The target is a bacterial JAB domain-containing protein.

Target sequence: MSHWPEHILDEVGRHLEAAYPFEGCGVILRAEGSGALRIRPLRNAADNPRVAYAFAPEEWLAVCMDADVRSERVVCVFHSHVDAPATFSREDLLRAAPEGHPLLPDVSYLIGSVHRGCVHYVSEYEWLEGNFVLRTG

Starting nanobody (VHH) sequence: QGQLVESGGGLVQPGGSLRLSCADAGDLFPLSIMAWYRQAPGKERELVARISLLGSTEYADFVKGRFTISRDNAKSTLYLQMNSLKPEDTAMYYCARFLFFGADNTYWGQGTRVTVSA

Folding the sequences together gives this model.
Amino acid sequence: MSHWPEHILDEVGRHLEAAYPFEGCGVILRAEGSGALRIRPLRNAADNPRVAYAFAPEEWLAVCMDADVRSERVVCVFHSHVDAPATFSREDLLRAAPEGHPLLPDVSYLIGSVHRGCVHYVSEYEWLEGNFVLRTG
Amino acid sequence: QGQLVESGGGLVQPGGSLRLSCADAGDLFPLSIMAWYRQAPGKERELVARISLLGSTEYADFVKGRFTISRDNAKSTLYLQMNSLKPEDTAMYYCARFLFFGADNTYWGQGTRVTVSA
């Protein structure tokens, strides 16, 4: 069971389902002061969005600048696997931690398995001791 | 060349200083996470320092307090100020550019050599 509030997971799920048959993606942000959470869905700018996700450069910059103005931090990157298990793939690893060093330190990755337009389950991975490991709590 | 070009390496005595530079001819420097890596003979390449597009920094444990990474987005240039150099710092130093949002998200410079010897 994910440690995110149910309303956050529901909102993530709705975005991932709406993106089907493409991989949906976005971020979860946390306010520095209040700890309040919100999601920011992002457009999937990958060349082959059925099997990969990518963010447009201008949108990623906007996420970073908006978070700074709001005193928020990105705490999770989420995306879906379409008609496939929510396992952290080699491609997910190379994107997240090229050369074995996470590009976004202290950020977890939440993957939704979307089968025939419905989220079946989610898995969350965090960087621990040189690897992304499934978060169990 | 249209990519990453390092400079500023050389021979220096222990306790000395060097400033490495990495010029990026591309348009994506302001949107990139930039890093310095190093590789000593017979060793694996290892992270030295990393700086986000908004300026947050991370340093490897072995360089804490001695090196400072910085960036100048107007000049598309990454820097590494290296102080209190030790013989163990002898290596090829590489500039790296990472684009979290792209499919081809990692790019490397050619390297600049740093030699620290008495």

All structures here, and all calls on whether binding rises, falls or holds, are computed rather than measured.

## Step 1: L31W

Binder L31 (numbered sequentially along the chain) sits in CDR1 and rests against target P57 and L61. Following L31W, the complex is predicted to be less stable. The variant cannot be placed reliably on the target, so its contacts are unknown. Tryptophan may be too bulky for this helical surface, and the parent sequence keeps L31.

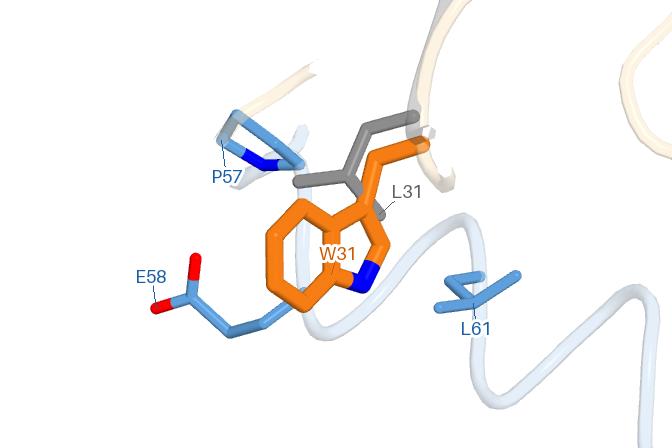
L31W beside target P57, E58 and L61, with the old side chain in gray, the new one in orange and target residues in blue. Each close-up shows one of several predicted models, with close polar atoms joined by dashes; the discussion ignores those that don't recur across predictions.

## Step 2: L54F and F100L

In the binder, L54 of CDR2 touches target C64 and D68, while F100 of CDR3 lies among target F55, W60, L103, L104 and Y109. Note on L54F with F100L: predicted binding goes down. No dependable bound structure emerges. Leucine may underfill the hydrophobic patch, or phenylalanine may crowd the target helix, but the effects cannot be separated. Neither substitution is kept.

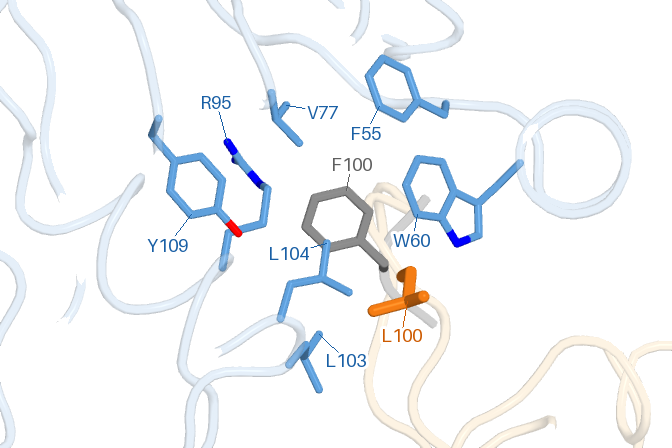
F100L among target residues including F55, W60, L103, L104 and Y109.

## Step 3: F101V

F101 in CDR3 forms a backbone-to-backbone hydrogen bond with target F55 and contacts F55, P57 and W60. F101V renders the binder neither more nor less potent in predicted binding. Valine still meets target F55 and P57, but the hydrogen bond and W60 contact disappear, as does the salt bridge from binder R45 to target E99. The contacts do not explain why these losses cost so little. F101 stays.

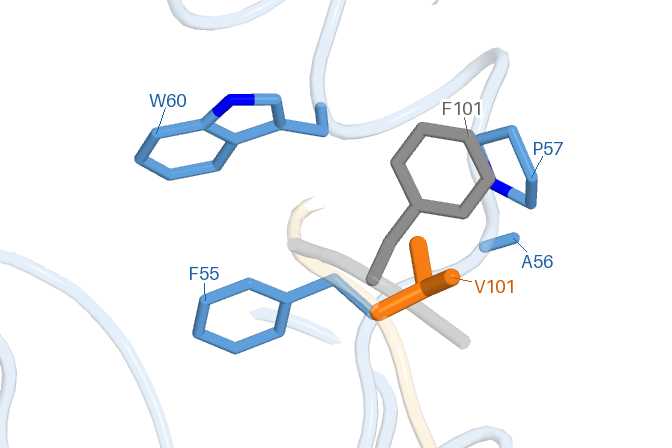
F101V with target F55, A56, P57 and W60.

## Step 4: R50K and F100W

R50 in CDR2 hydrogen-bonds to the backbone of target H101 and P102, and binder F100 occupies the hydrophobic patch around target W60. Under R50K with F100W, the computed affinity moves downward. The binding geometry is uncertain. Lysine may fail to reproduce arginine's hydrogen bonds, or tryptophan may be too large for the patch. The parent sequence is unchanged.

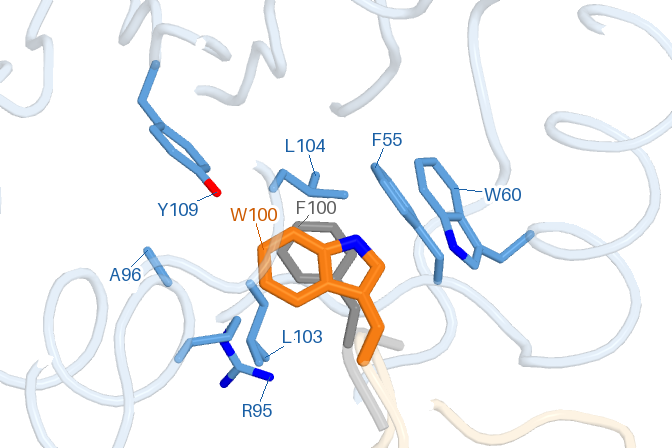
F100W with nearby target residues, including F55, W60, L103 and L104.

## Step 5: I33L and G102S

I33 in CDR1 leans on target L103, and the backbone of G102 in CDR3 hydrogen-bonds to target R95. Flagging I33L with G102S: predicted to be far tighter than the parent sequence.

L33 only grazes target L103, and S102 only grazes R95. Elsewhere, binder L99 gains contact with target P57, while binder R50 loses its bond to H101 and binder F100 leaves F55. These contacts do not account for so large a gain. Replacing a flexible glycine might steady CDR3, but neither substitution can be credited alone. Both enter the parent sequence.

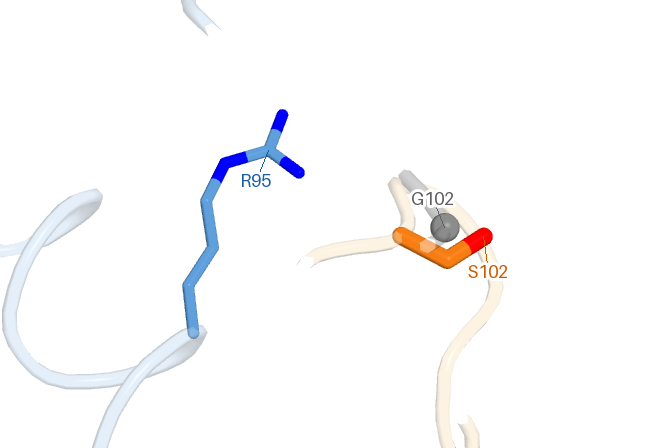
G102S next to target R95.

## Step 6: L33V and A103P

Binder L33 makes only light contact with target L103, as does A103 of CDR3 with target R95. Following L33V and A103P, the modelled complex is less stable. V33 sits more closely against target L103 and P103 meets target L94 and R95, so lost contact is not an evident cause. A branched valine or a rigid proline could strain its loop. Both are dropped.

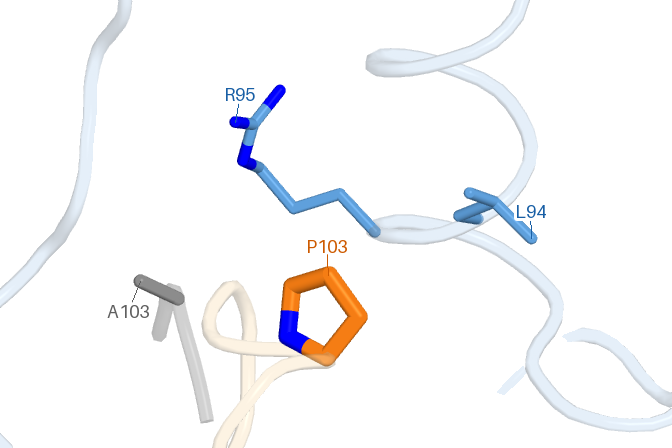
A103P near target L94 and R95, with the old binder laid onto the new pose.

## Step 7: F100Y

Binder F100 now contacts target W60, L103 and L104. Note on F100Y: computed binding goes up. Tyrosine keeps the same partners, and binder F98 gains contact with target E99. No hydrogen bond appears for the added hydroxyl, so the benefit may come from a small resettling of CDR3 around a ring of similar size. Y100 is carried forward.

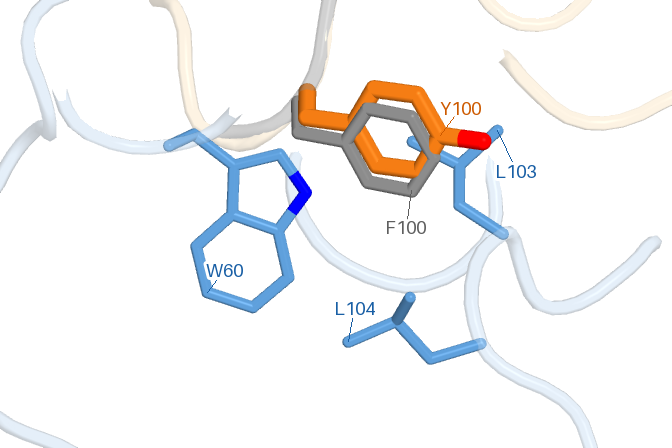
F100Y against target W60, L103 and L104.

## Step 8: R50L and N105L

Binder R50 hydrogen-bonds to the backbone of target P102. N105 in CDR3 does the same with target L94 and also touches P98. R50L with N105L renders the binder far less potent in predicted binding. No trustworthy arrangement of the complex results. Leucine side chains cannot make either hydrogen bond, which is a plausible cause, although each substitution's share is unknown. R50 and N105 remain.

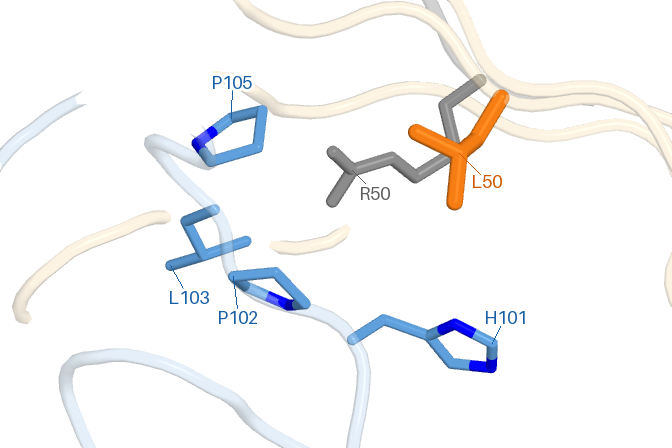
R50L beside target H101, P102, L103 and P105.

## Step 9: L33F

In the current parent sequence, L33 rests against target L103. Under L33F, the expected affinity moves downward. Phenylalanine still reaches L103, but binder N105 loses its hydrogen bond to the backbone of target L94. The larger ring may nudge CDR3 out of position, and L33 is retained.

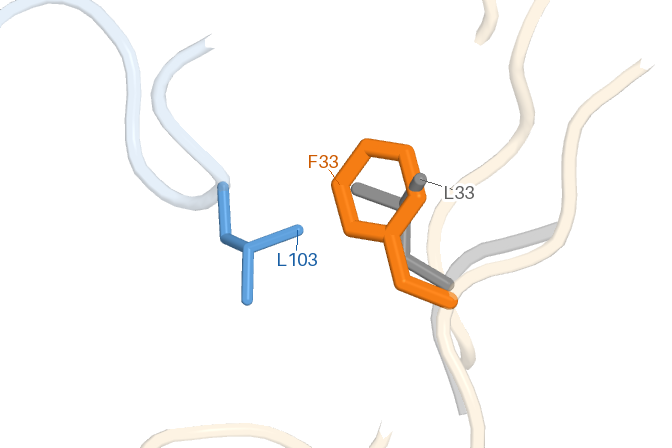
L33F next to target L103.

## Step 10: L53N

L53 in CDR2 lies against L61 and C64 on a target helix. Flagging L53N: probably indistinguishable from the parent sequence in predicted binding. Asparagine keeps the L61 contact and gives up C64. Tolerance of a polar residue suggests that leucine's hydrophobic contact contributes little here. The substitution is not adopted.

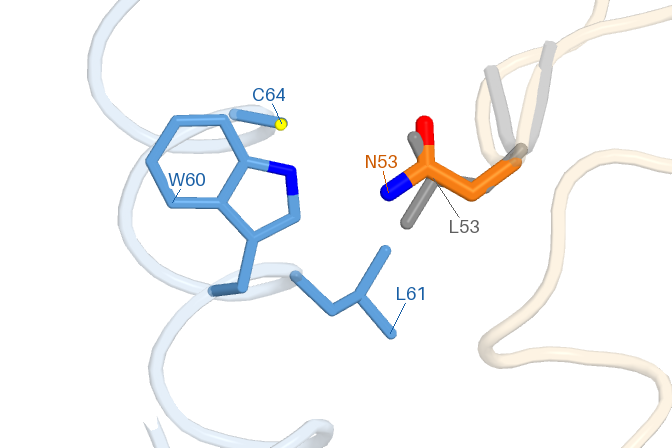
L53N with target W60, L61 and C64.

## Step 11: A103P

Binder A103, which skims target R95, is now changed on its own. Following A103P, the complex is predicted to be about equally stable. Proline makes only glancing contact with target A54 and R95, as suits a peripheral position. This points toward L33V, or the combination, as the problem in step 6, though the parent sequence has since gained Y100. A103 stays.

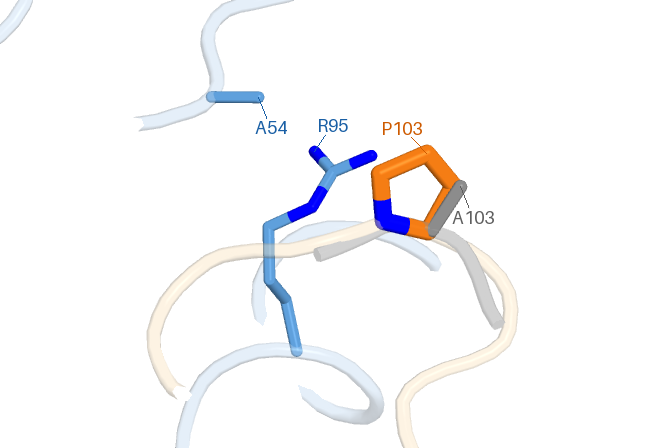
A103P near target A54 and R95.

## Step 12: Y100F and F101Y

Binder Y100 touches target W60, L103 and L104. Binder F101 has its backbone bond to target F55 and now contacts F55, W60, L104 and Y109. Note on Y100F with F101Y: modelled binding goes down.

F100 spreads onto target F55, V77 and Y109, while Y101 keeps only its bond and contact with F55. Binder Y37 shifts from target H101 to E99, binder F98 loses E99, and binder N105 loses its bond to L94. The two rings may compete for one hydrophobic patch. Because the pair also undoes step 7, F101Y cannot be blamed alone. Neither substitution is kept.

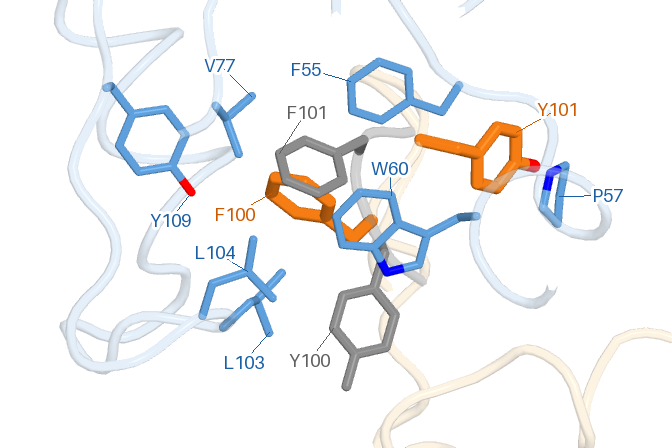
Y100F and F101Y among target residues including F55, W60, V77, L104 and Y109.

## Step 13: L54M

Binder L54 in CDR2 currently touches only target C64. L54M renders the binder more potent in computed binding. Methionine contacts target C64, M65 and D68, probably because its long, unbranched side chain can follow the helix surface farther than leucine does. M54 joins the parent sequence.

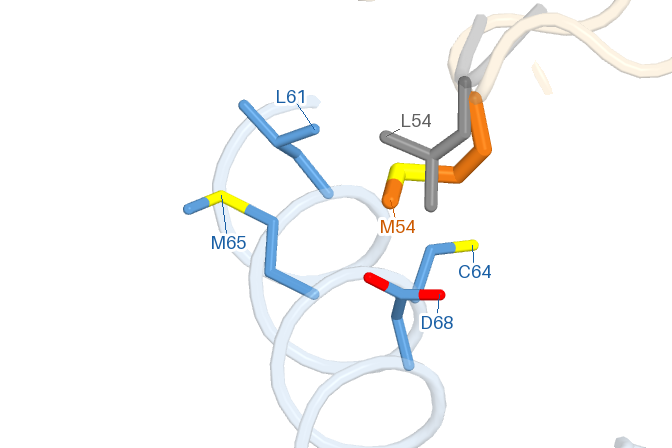
L54M alongside target L61, C64, M65 and D68.

## Step 14: S102W

Binder S102 now hydrogen-bonds to the backbone of target F55. Under S102W, the predicted affinity does not move appreciably. Tryptophan gives up that bond and lies across target A54, F55, A56 and P57, while binder F101 loses a contact with target R95. The added surface may roughly repay those losses. S102 is retained.

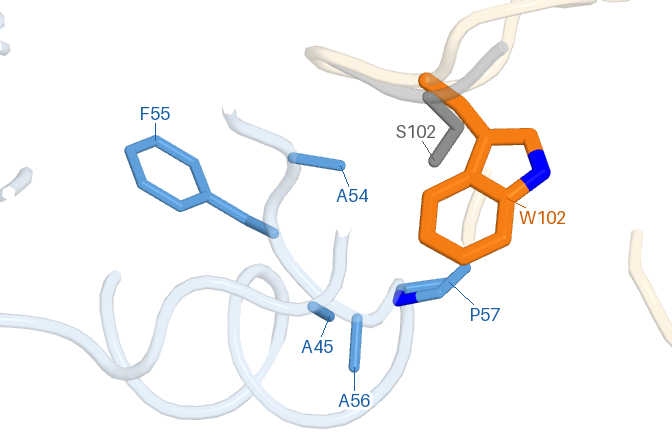
S102W with target A45, A54, F55, A56 and P57.

## Step 15: Y100E

The ring of binder Y100 sits against target W60, L103 and L104. Flagging Y100E: expected to be far looser than the parent sequence. Glutamate hydrogen-bonds to W60 and still touches W60 and L103, but no longer L104. Binder F98 loses target E99, and binder F101 trades target R95 and Y109 for V77. Burying a charge among hydrophobic residues likely costs much more than the new bond returns. Y100 stays.

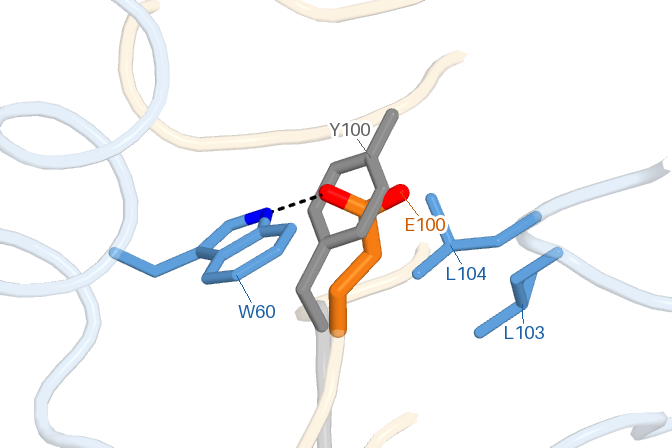
Y100E against target W60, L103 and L104.

## Step 16: F101Q

Binder F101 bonds to the backbone of target F55 and contacts F55, W60, R95, L104 and Y109. Following F101Q, the computed complex is far less stable. Glutamine hydrogen-bonds to target Y53 and touches Y53 and F55, but the backbone bond and the other contacts are gone. A polar amide is probably a poor match for this patch. Valine, tolerated in step 3, is hydrophobic, and it replaced a ring that was less extensively engaged. The parent sequence keeps F101.

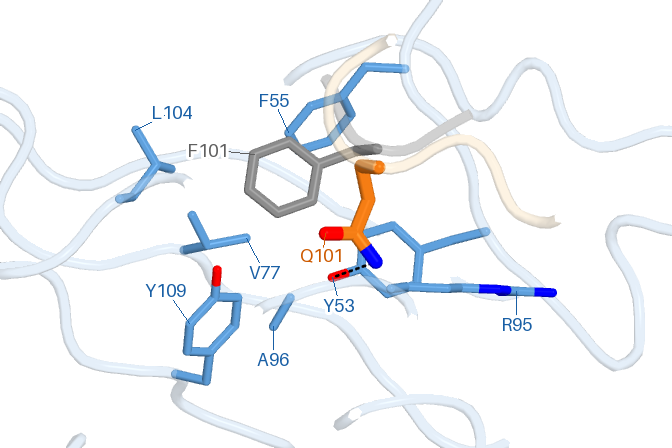
F101Q among target residues including Y53, F55, R95, L104 and Y109.

## The best design and what the target favors

The best design carries I33L, L54M, F100Y and G102S, and is predicted to bind far better than the starting nanobody, with a confidently modelled interface.

Final sequence: QGQLVESGGGLVQPGGSLRLSCADAGDLFPLSLMAWYRQAPGKERELVARISLMGSTEYADFVKGRFTISRDNAKSTLYLQMNSLKPEDTAMYYCARFLYFSADNTYWGQGTRVTVSA

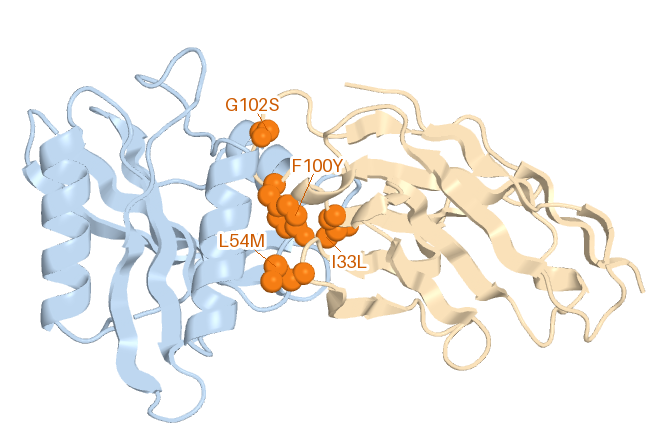
The whole final complex, with the target in pale blue, the binder in pale orange and side chains that differ from the start as orange spheres.

The predictions favor an aromatic pair in CDR3, Y100 followed by F101, covering the hydrophobic patch of target F55, W60, L103, L104 and Y109. Binder F101 and S102 also hydrogen-bond to the backbone of F55. Along the target's helical stretch from P57 to D68, they favor moderately sized nonpolar side chains: L31 near P57 and L61, and a flexible M54 reaching C64, M65 and D68. Binder L33, facing target L103, is favored together with S102.

Around the target's L94 to L103 segment, the best design holds a salt bridge from binder R45 to E99 and hydrogen bonds from binder Y37 to H101 and from binder R50 to the P102 backbone. Binder L47, F98 and W108 add packing there, although none of these contacts is tested alone. Binder positions 53, 102 and 103 tolerate asparagine, tryptophan and proline respectively, without predicted gain.

The predictions argue most strongly against glutamate at binder position 100, glutamine at 101, and replacing R50 and N105 together with leucine. They also disfavor tryptophan at 31 and phenylalanine at 33. At the hydrophobic patch, they favor keeping the rings over trading either for a polar side chain, even one that makes a new hydrogen bond.